# Minibinder substitutions against a thioredoxin-like protein

The target was a thioredoxin-like protein from Neocallimastigaceae.

Target sequence: MLATISTPLLKTTLPRLAVPFAINRLNFAQNFKRFNSSSRIFEATDDTFKKLISGPKDKKVLVDYYANWCGPCKMLAPIMKEIVDEDENKVLVKVNIDECRETAQEQKINSIPTVQLYINGVQKGEFVGARRKSLVEMFINEFSK

Starting binder sequence: GPSRLDRENFRLLVRYHYPGASPRARRRALRRFERLSPAQRRTFRRLLRALVARRYSERALRALRAFMPRNLLGPDFAQ

Predicted starting complex, target first:
Amino acid sequence: MLATISTPLLKTTLPRLAVPFAINRLNFAQNFKRFNSSSRIFEATDDTFKKLISGPKDKKVLVDYYANWCGPCKMLAPIMKEIVDEDENKVLVKVNIDECRETAQEQKINSIPTVQLYINGVQKGEFVGARRKSLVEMFINEFSK
Amino acid sequence: GPSRLDRENFRLLVRYHYPGASPRARRRALRRFERLSPAQRRTFRRLLRALVARRYSERALRALRAFMPRNLLGPDFAQ
Repeated sequence: MLATISTPLLKTTLPRLAVPFAINRLNFAQNFKRFNSSSRIFEATDDTFKKLISGPKDKKVLVDYYANWCGPCKMLAPIMKEIVDEDENKVLVKVNIDECRETAQEQKINSIPTVQLYINGVQKGEFVGARRKSLVEMFINEFSK
Repeated sequence: GPSRLDRENFRLLVRYHYPGASPRARRRALRRFERLSPAQRRTFRRLLRALVARRYSERALRALRAFMPRNLLGPDFAQ
């Protein structure tokens, strides 16, 4: 099962970040644990990757290849999440190259982060390296034409 | 005229280079963008495509930054 979702507490005043170290349950948690705060963000495995990039129909699927040791990947990740959170027609598929070795090899990923755009199972474009949000958005727009 | 995505890319580019621009200044810039000649529009599209290409290009960014004041932005962005 999963984890844990956290629920927001009450809030009248300010929701500060009053989480203890145990991040709760919570907020973070909730959000938190935000790694399922969007039903449109997925962590791929070698077995799920091809299905994830094929659907849903007509949505823009962004694939972010990363590794836990990669600093620029950590800078890009929140940008990708923000872009997808803002638009119900975008999906994020995260691929940890240390865990998805077959996928990384078949896709010839030799530099990270790498971001690919798929629509209906067809790769429309890719870029390498962390980029600021507006540049990622321009990439998506230009290759979605 | 420019497509909806071309207009969105132009707005993103203005936000990237001029994050403090007022909404009025941004609307004026977009109206100038909509009036580009066909040759200027082709140049803009080529530079934008180079900017978003697989590897980042600082040269493409500088070329767009030089193209924009001369052709798109007017006095609100002259500096």

Every structure and binding outcome here was computed, and none was measured.

## 1. L13I and L51I

In the starting design, the first template, binder Leu13 (helix 1) rested on target Met138, and Leu51 (helix 3) on target Leu135. Replacing both with isoleucine ranked lower. Ile13 stayed on Met138, but Ile51 switched to Met138, and binder Tyr56 also lost Leu135. Isoleucine branches nearer the backbone, and the changed shape may have left Leu135 less well covered.

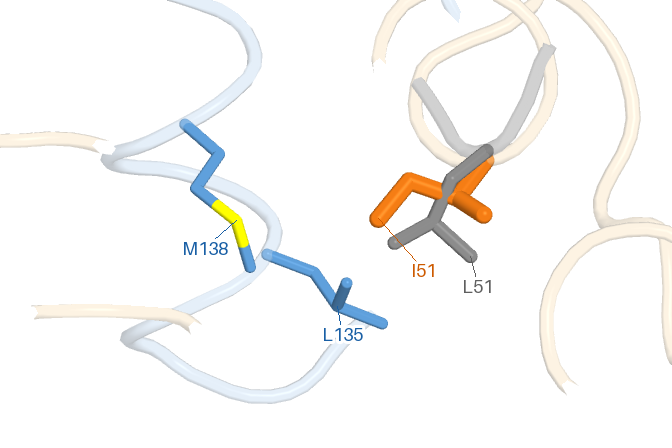
L51I beside target Leu135 and Met138, with the old side chain gray, the new one orange and target residues blue. These views use one predicted model apiece and draw its polar contacts as dashes; the discussion ignores those that don't recur across predictions.

## 2. N9S and R49F

Binder Asn9 (helix 1) lay against target Met138 and Asn141, hydrogen bonding to the latter. Arg49 (helix 3) touched target Phe143 and formed a salt bridge with Glu142. The candidate ranked far lower and had no reliable predicted pose. Serine may have been too short to reach Asn141, and phenylalanine could not pair with an acid; either could have been responsible.

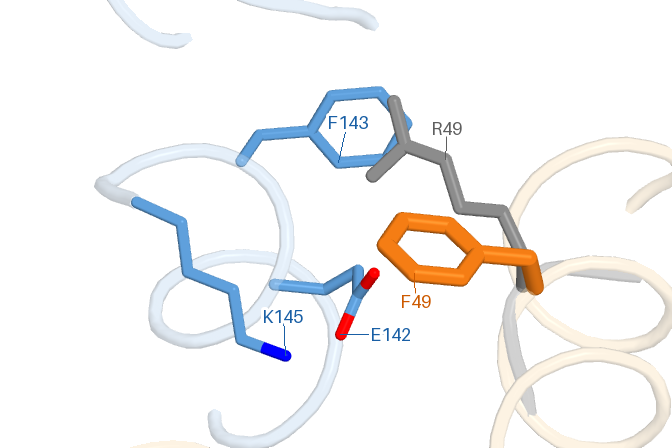
R49F laid onto the template's pose, with target Glu142, Phe143 and Lys145.

## 3. N9S and V52W

N9S again replaced the binder's hydrogen-bonding partner for target Asn141, while V52W changed a helix 3 valine nestled against target Met138, Phe139 and Glu142. Affinity was expected to drop sharply, and no dependable complex emerged. Tryptophan may have crowded the valine's site, although N9S could also explain the result.

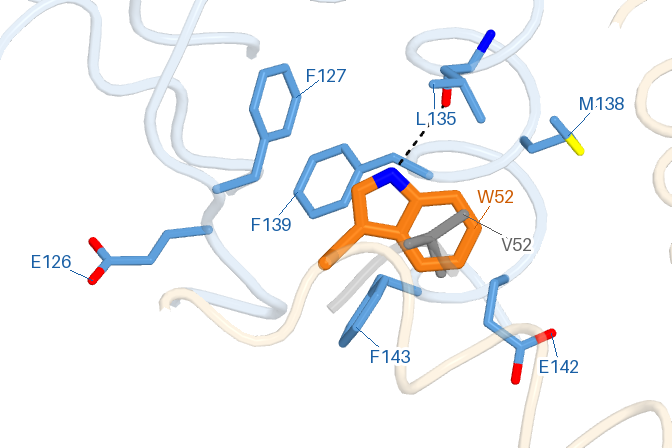
V52W among target Glu126, Phe127, Leu135, Met138, Phe139, Glu142 and Phe143.

## 4. L12W and R49V

Binder Leu12 (helix 1) sat against target Ser134, Glu137 and Met138, and Arg49 paired with target Glu142. This candidate ranked far below the template, with its placement uncertain. A bulky indole might fit poorly against the target helix, and valine had neither arginine's reach nor its charge.

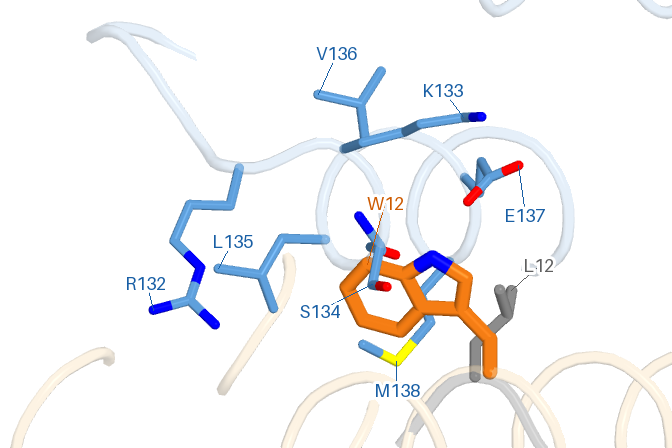
L12W laid onto the template's pose, along target residues Arg132 through Met138.

## 5. L12G and R54H

Besides changing Leu12, which helped cover target Met138, this candidate replaced binder loop residue Arg54. The arginine formed a salt bridge with target Glu126, and its backbone hydrogen bonded to Val128 and Arg131. The pair was expected to reduce affinity greatly, and the binder could not be placed with confidence. Gly12 removed a hydrophobic side chain and may have loosened helix 1; the share due to His54 was unclear.

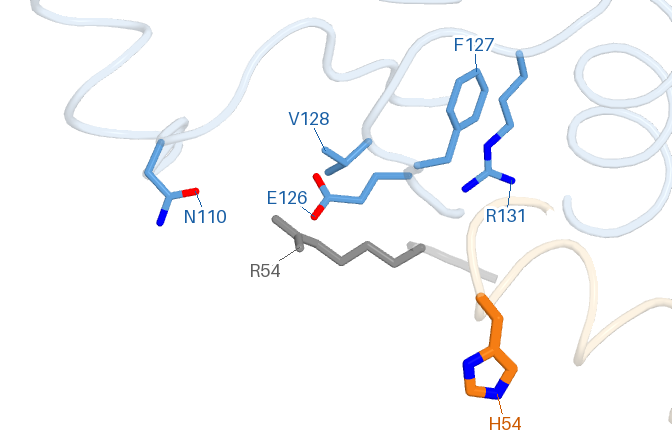
R54H laid onto the template's pose, near target Asn110, Glu126, Phe127, Val128 and Arg131.

## 6. R55K and P69R

Binder loop residue Arg55 only grazed target Val128 and Arg131, and Pro69 (helix 4) had no lasting target contact. The candidate ranked higher and became the template. Lys55 merely brushed Arg131, and Arg69 stayed off the interface, so the contacts did not explain the gain. Removing a proline may have steadied helix 4.

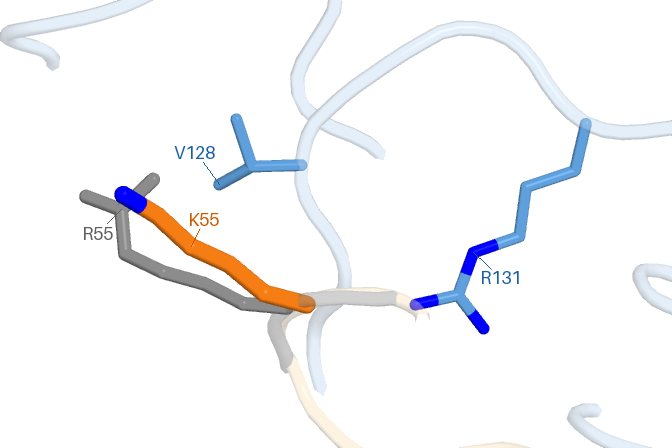
R55K next to target Val128 and Arg131.

## 7. Y16Q and R49K

Binder Tyr16 (helix 1) leaned on target Arg132 and Ser134, while Arg49 still engaged Glu142 and Phe143. A large loss of affinity was predicted. Gln16 retained only Ser134, and Lys49 touched Glu142 but lost both the salt bridge and Phe143. Positive charge alone apparently did not reproduce arginine's contacts, though losing the aromatic ring may have mattered too.

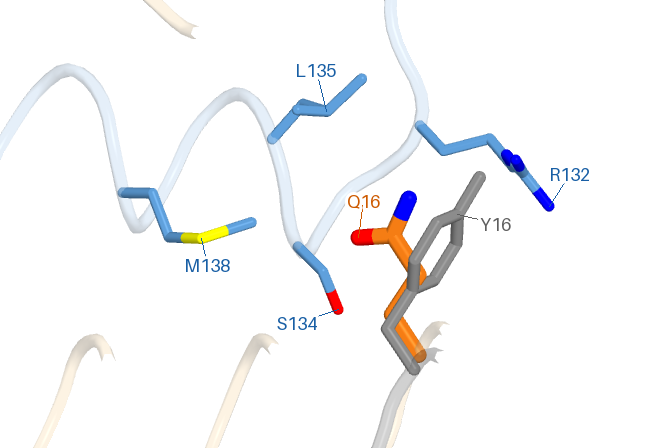
Y16Q with target Arg132, Ser134, Leu135 and Met138.

## 8. V14L and R54G

Binder Val14 (helix 1) made no consistent target contact, whereas Arg54 had its salt bridge to target Glu126 and backbone bonds to Val128 and Arg131. These substitutions were expected to enhance affinity, and both entered the template.

Leu14 remained off the interface. Gly54 gave up the salt bridge but kept the backbone bonds and added one to the backbone of Glu126. Binder Ala53 gained target Phe143 and lost its hydrogen bond to Arg131, Lys55 settled on Val128, and Val52 left Glu142. Glycine's flexibility may have let the loop pair more closely with the target strand, though its effect was not separated from that of Leu14.

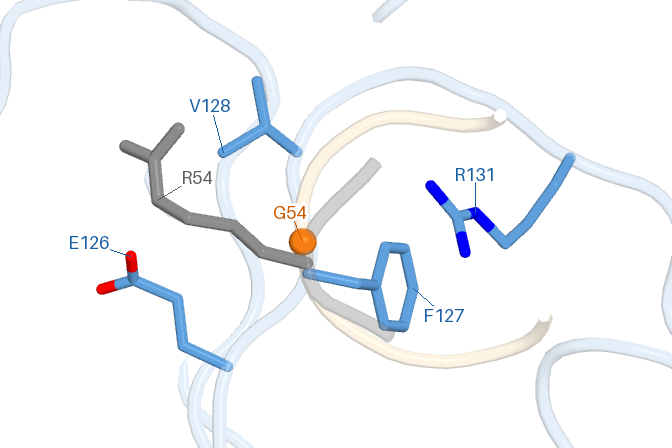
R54G alongside target Glu126, Phe127, Val128 and Arg131.

## 9. L48E and R49F

In helix 3 of the binder, Leu48 lightly touched target Met138 and Glu142, beside Arg49 and its salt bridge. Changing both ranked far lower and yielded no trustworthy pose. The substitutions removed a positive charge and added a negative one near Glu142, plausibly turning attraction into repulsion.

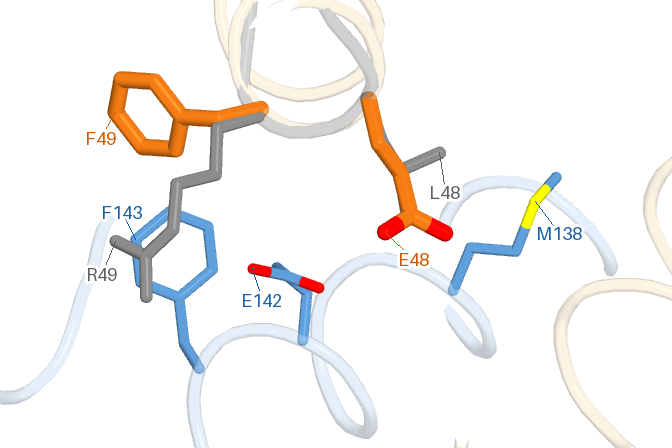
R49F and L48E laid onto the template's pose, facing target Met138, Glu142 and Phe143.

## 10. H17W and R49K

Binder His17 (helix 1) skimmed target Arg132, Leu135 and Met138, and Arg49 spanned Glu142 and Phe143. Predicted affinity fell steeply, and the pose was unresolved. Tryptophan may have been too large here. However, every candidate lacking Arg49 had ranked far lower, suggesting a need for arginine, although it was never changed alone.

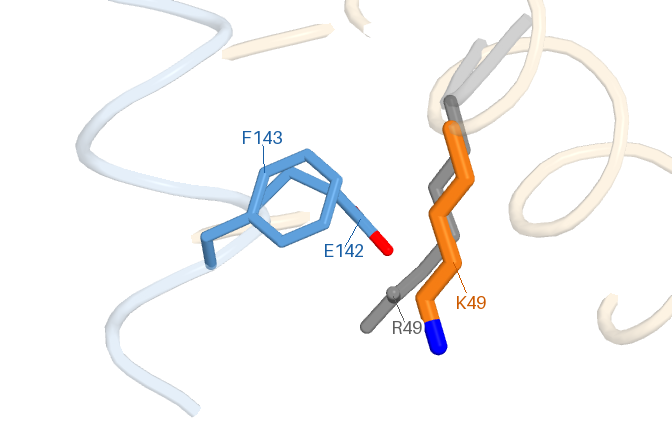
R49K laid onto the template's pose, by target Glu142 and Phe143.

## 11. L13R and Y16H

Binder Leu13 covered target Met138, and Tyr16 now rested on Ser134. The candidate ranked well below the template, a large drop with no convincing bound pose. Arginine put a charge where a hydrophobic contact had been, and histidine offered a smaller, more polar ring. Either may have weakened helix 1's fit.

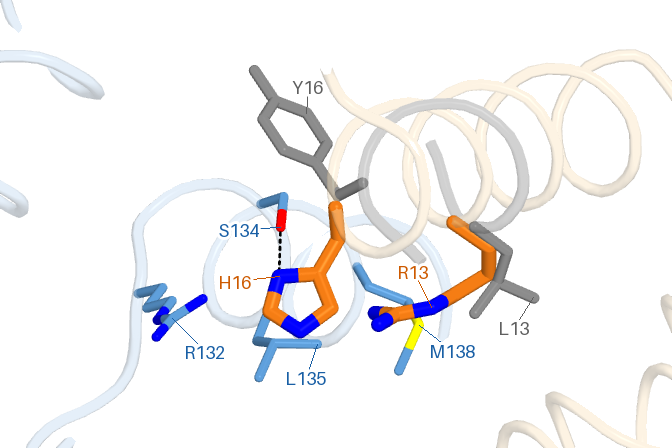
Y16H and L13R near target Arg132, Ser134, Leu135 and Met138.

## 12. N9Q and L48M

Binder Asn9 touched target Met138 and hydrogen bonded to Asn141, while Leu48 sat at the margin of Met138 and Glu142. The longer replacements were expected to reduce affinity considerably.

Even so, Gln9 hydrogen bonded to Asn141, Glu142 and the backbone of Met138, Met48 packed against Met138, and binder Val52 regained Glu142. Binder Asp6 lost its salt bridge to target Lys145, although like-charge pairings at Asp6 and Arg45 also disappeared. The extra length may have displaced the helices, but the contacts did not clearly account for so large a loss.

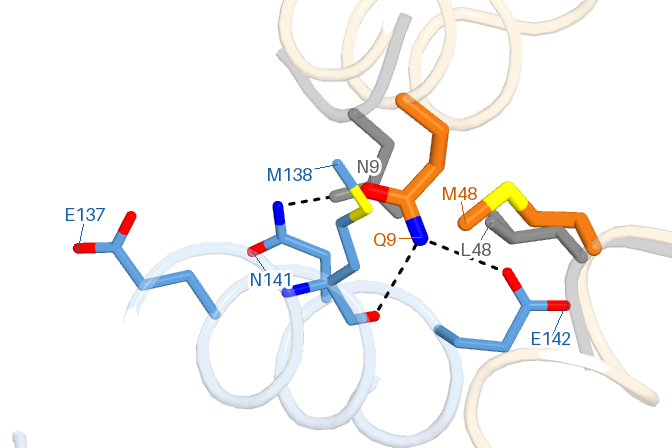
N9Q and L48M with target Glu137, Met138, Asn141 and Glu142.

## 13. L5A and K55I

Binder Leu5 (helix 1) met target Asn141 and Lys145, and Lys55 lay on Val128. This candidate ranked about level with the template and was not adopted. Ala5 and Ile55 kept the same partners, suggesting that neither a large side chain at 5 nor a charge at 55 was essential.

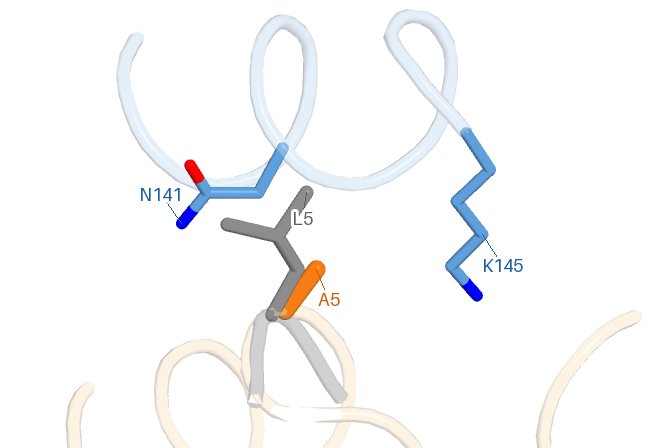
L5A beside target Asn141 and Lys145.

## 14. L12K and V52Y

Binder Leu12 touched target Met138, while Val52 packed against Met138 and Phe139 and made a backbone hydrogen bond to Arg131. The resulting candidate ranked far lower.

Lys12 kept Met138 and formed a salt bridge with Glu137. Tyr52 reached Phe127, Leu135, Phe139 and Phe143, hydrogen bonding to the backbones of Leu135 and Phe139, but lost Met138 and Arg131. Binder Leu51 lost Leu135, Ala53 lost Phe143, and Tyr16 moved from Ser134 to Leu135. The large ring may have pushed its neighbours out of place, consistent with the V52W result, though Lys12 could share the blame.

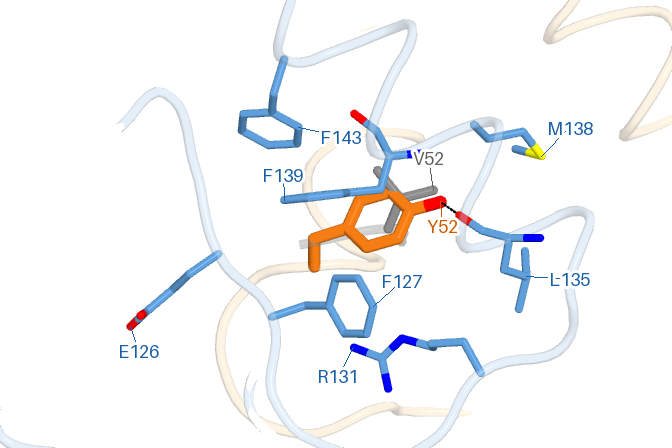
V52Y surrounded by target Glu126, Phe127, Arg131, Leu135, Met138, Phe139 and Phe143.

## 15. T43E and L61D

Neither binder Thr43 (helix 3) nor Leu61 (helix 4) was in regular contact with the target. Making both acidic was expected to enhance affinity, and the candidate became the template. The new residues also stayed off the interface, but binder Tyr16 gained target Leu135 and Met138, while Val52 lost Met138. The benefit was probably indirect, perhaps from offsetting the arginine-rich binder's positive charge.

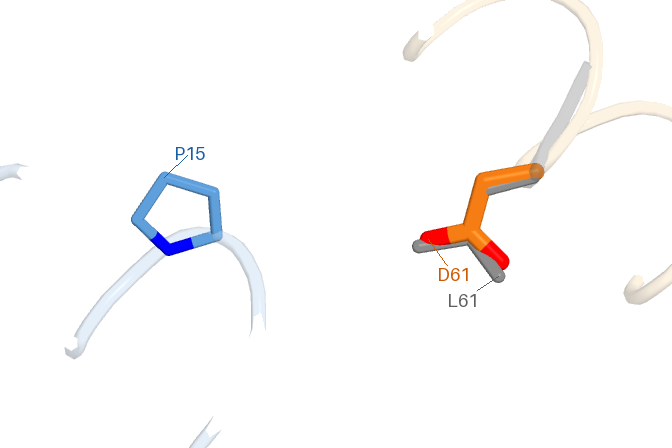
L61D, with the old binder laid onto the new pose and target Pro15 drawn.

## 16. R15K and R45T

Binder Arg15 (helix 1) just reached target Ser134. Arg45 (helix 3) formed a salt bridge with Glu142 but also lay near the like-charged Lys145. Expected affinity was essentially unchanged, so the template stood. Lys15 had no stable contact, Thr45 only brushed Glu142, and binder Tyr16 lost Met138. Losing an attraction and a repulsion together may have cancelled out.

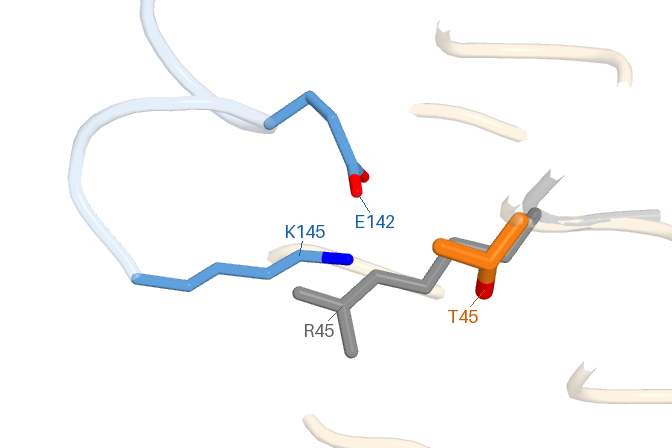
R45T near target Glu142 and Lys145.

## Final design and what the predictions favored

Candidate 15 was the best overall, carrying V14L, T43E, R54G, R55K, L61D and P69R. It ranked far higher than the starting design, and its interface was predicted with confidence.

Final binder sequence: GPSRLDRENFRLLLRYHYPGASPRARRRALRRFERLSPAQRREFRRLLRALVAGKYSERADRALRAFMRRNLLGPDFAQ

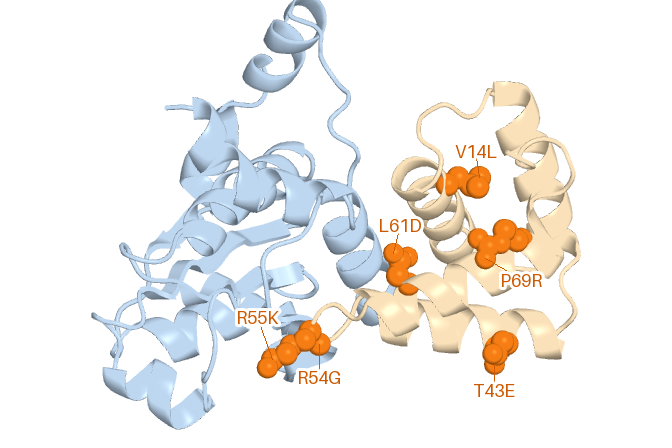
The final complex, with the target pale blue, the binder pale orange and side chains that differ from the start as orange spheres.

Because substitutions came in pairs, preferences at single positions remained inferences. Along the target helix from Ser134 to Phe143, the predictions favored moderately sized hydrophobic side chains: binder Leu12 and Leu13 on Met138, Leu51 on Leu135 and compact Val52 on Phe139, with aromatic Tyr16 covering the helix's start. At its far end, they favored binder Asn9 bonding to Asn141 and Arg49 engaging Glu142 and Phe143, accompanied by Asp6 paired with Lys145.

At the target strand bearing Glu126 and Val128, backbone hydrogen bonds from binder Gly54 appeared to serve at least as well as a salt bridge. Binder positions 5, 15, 45 and 55 seemed tolerant, and every gain included a substitution away from the interface.

The predictions argued against replacing Arg49, even with lysine, resizing Asn9, shrinking Tyr16, placing large aromatics at 12 or 52, and adding charge beside target Met138, even where a substitution brought new contacts.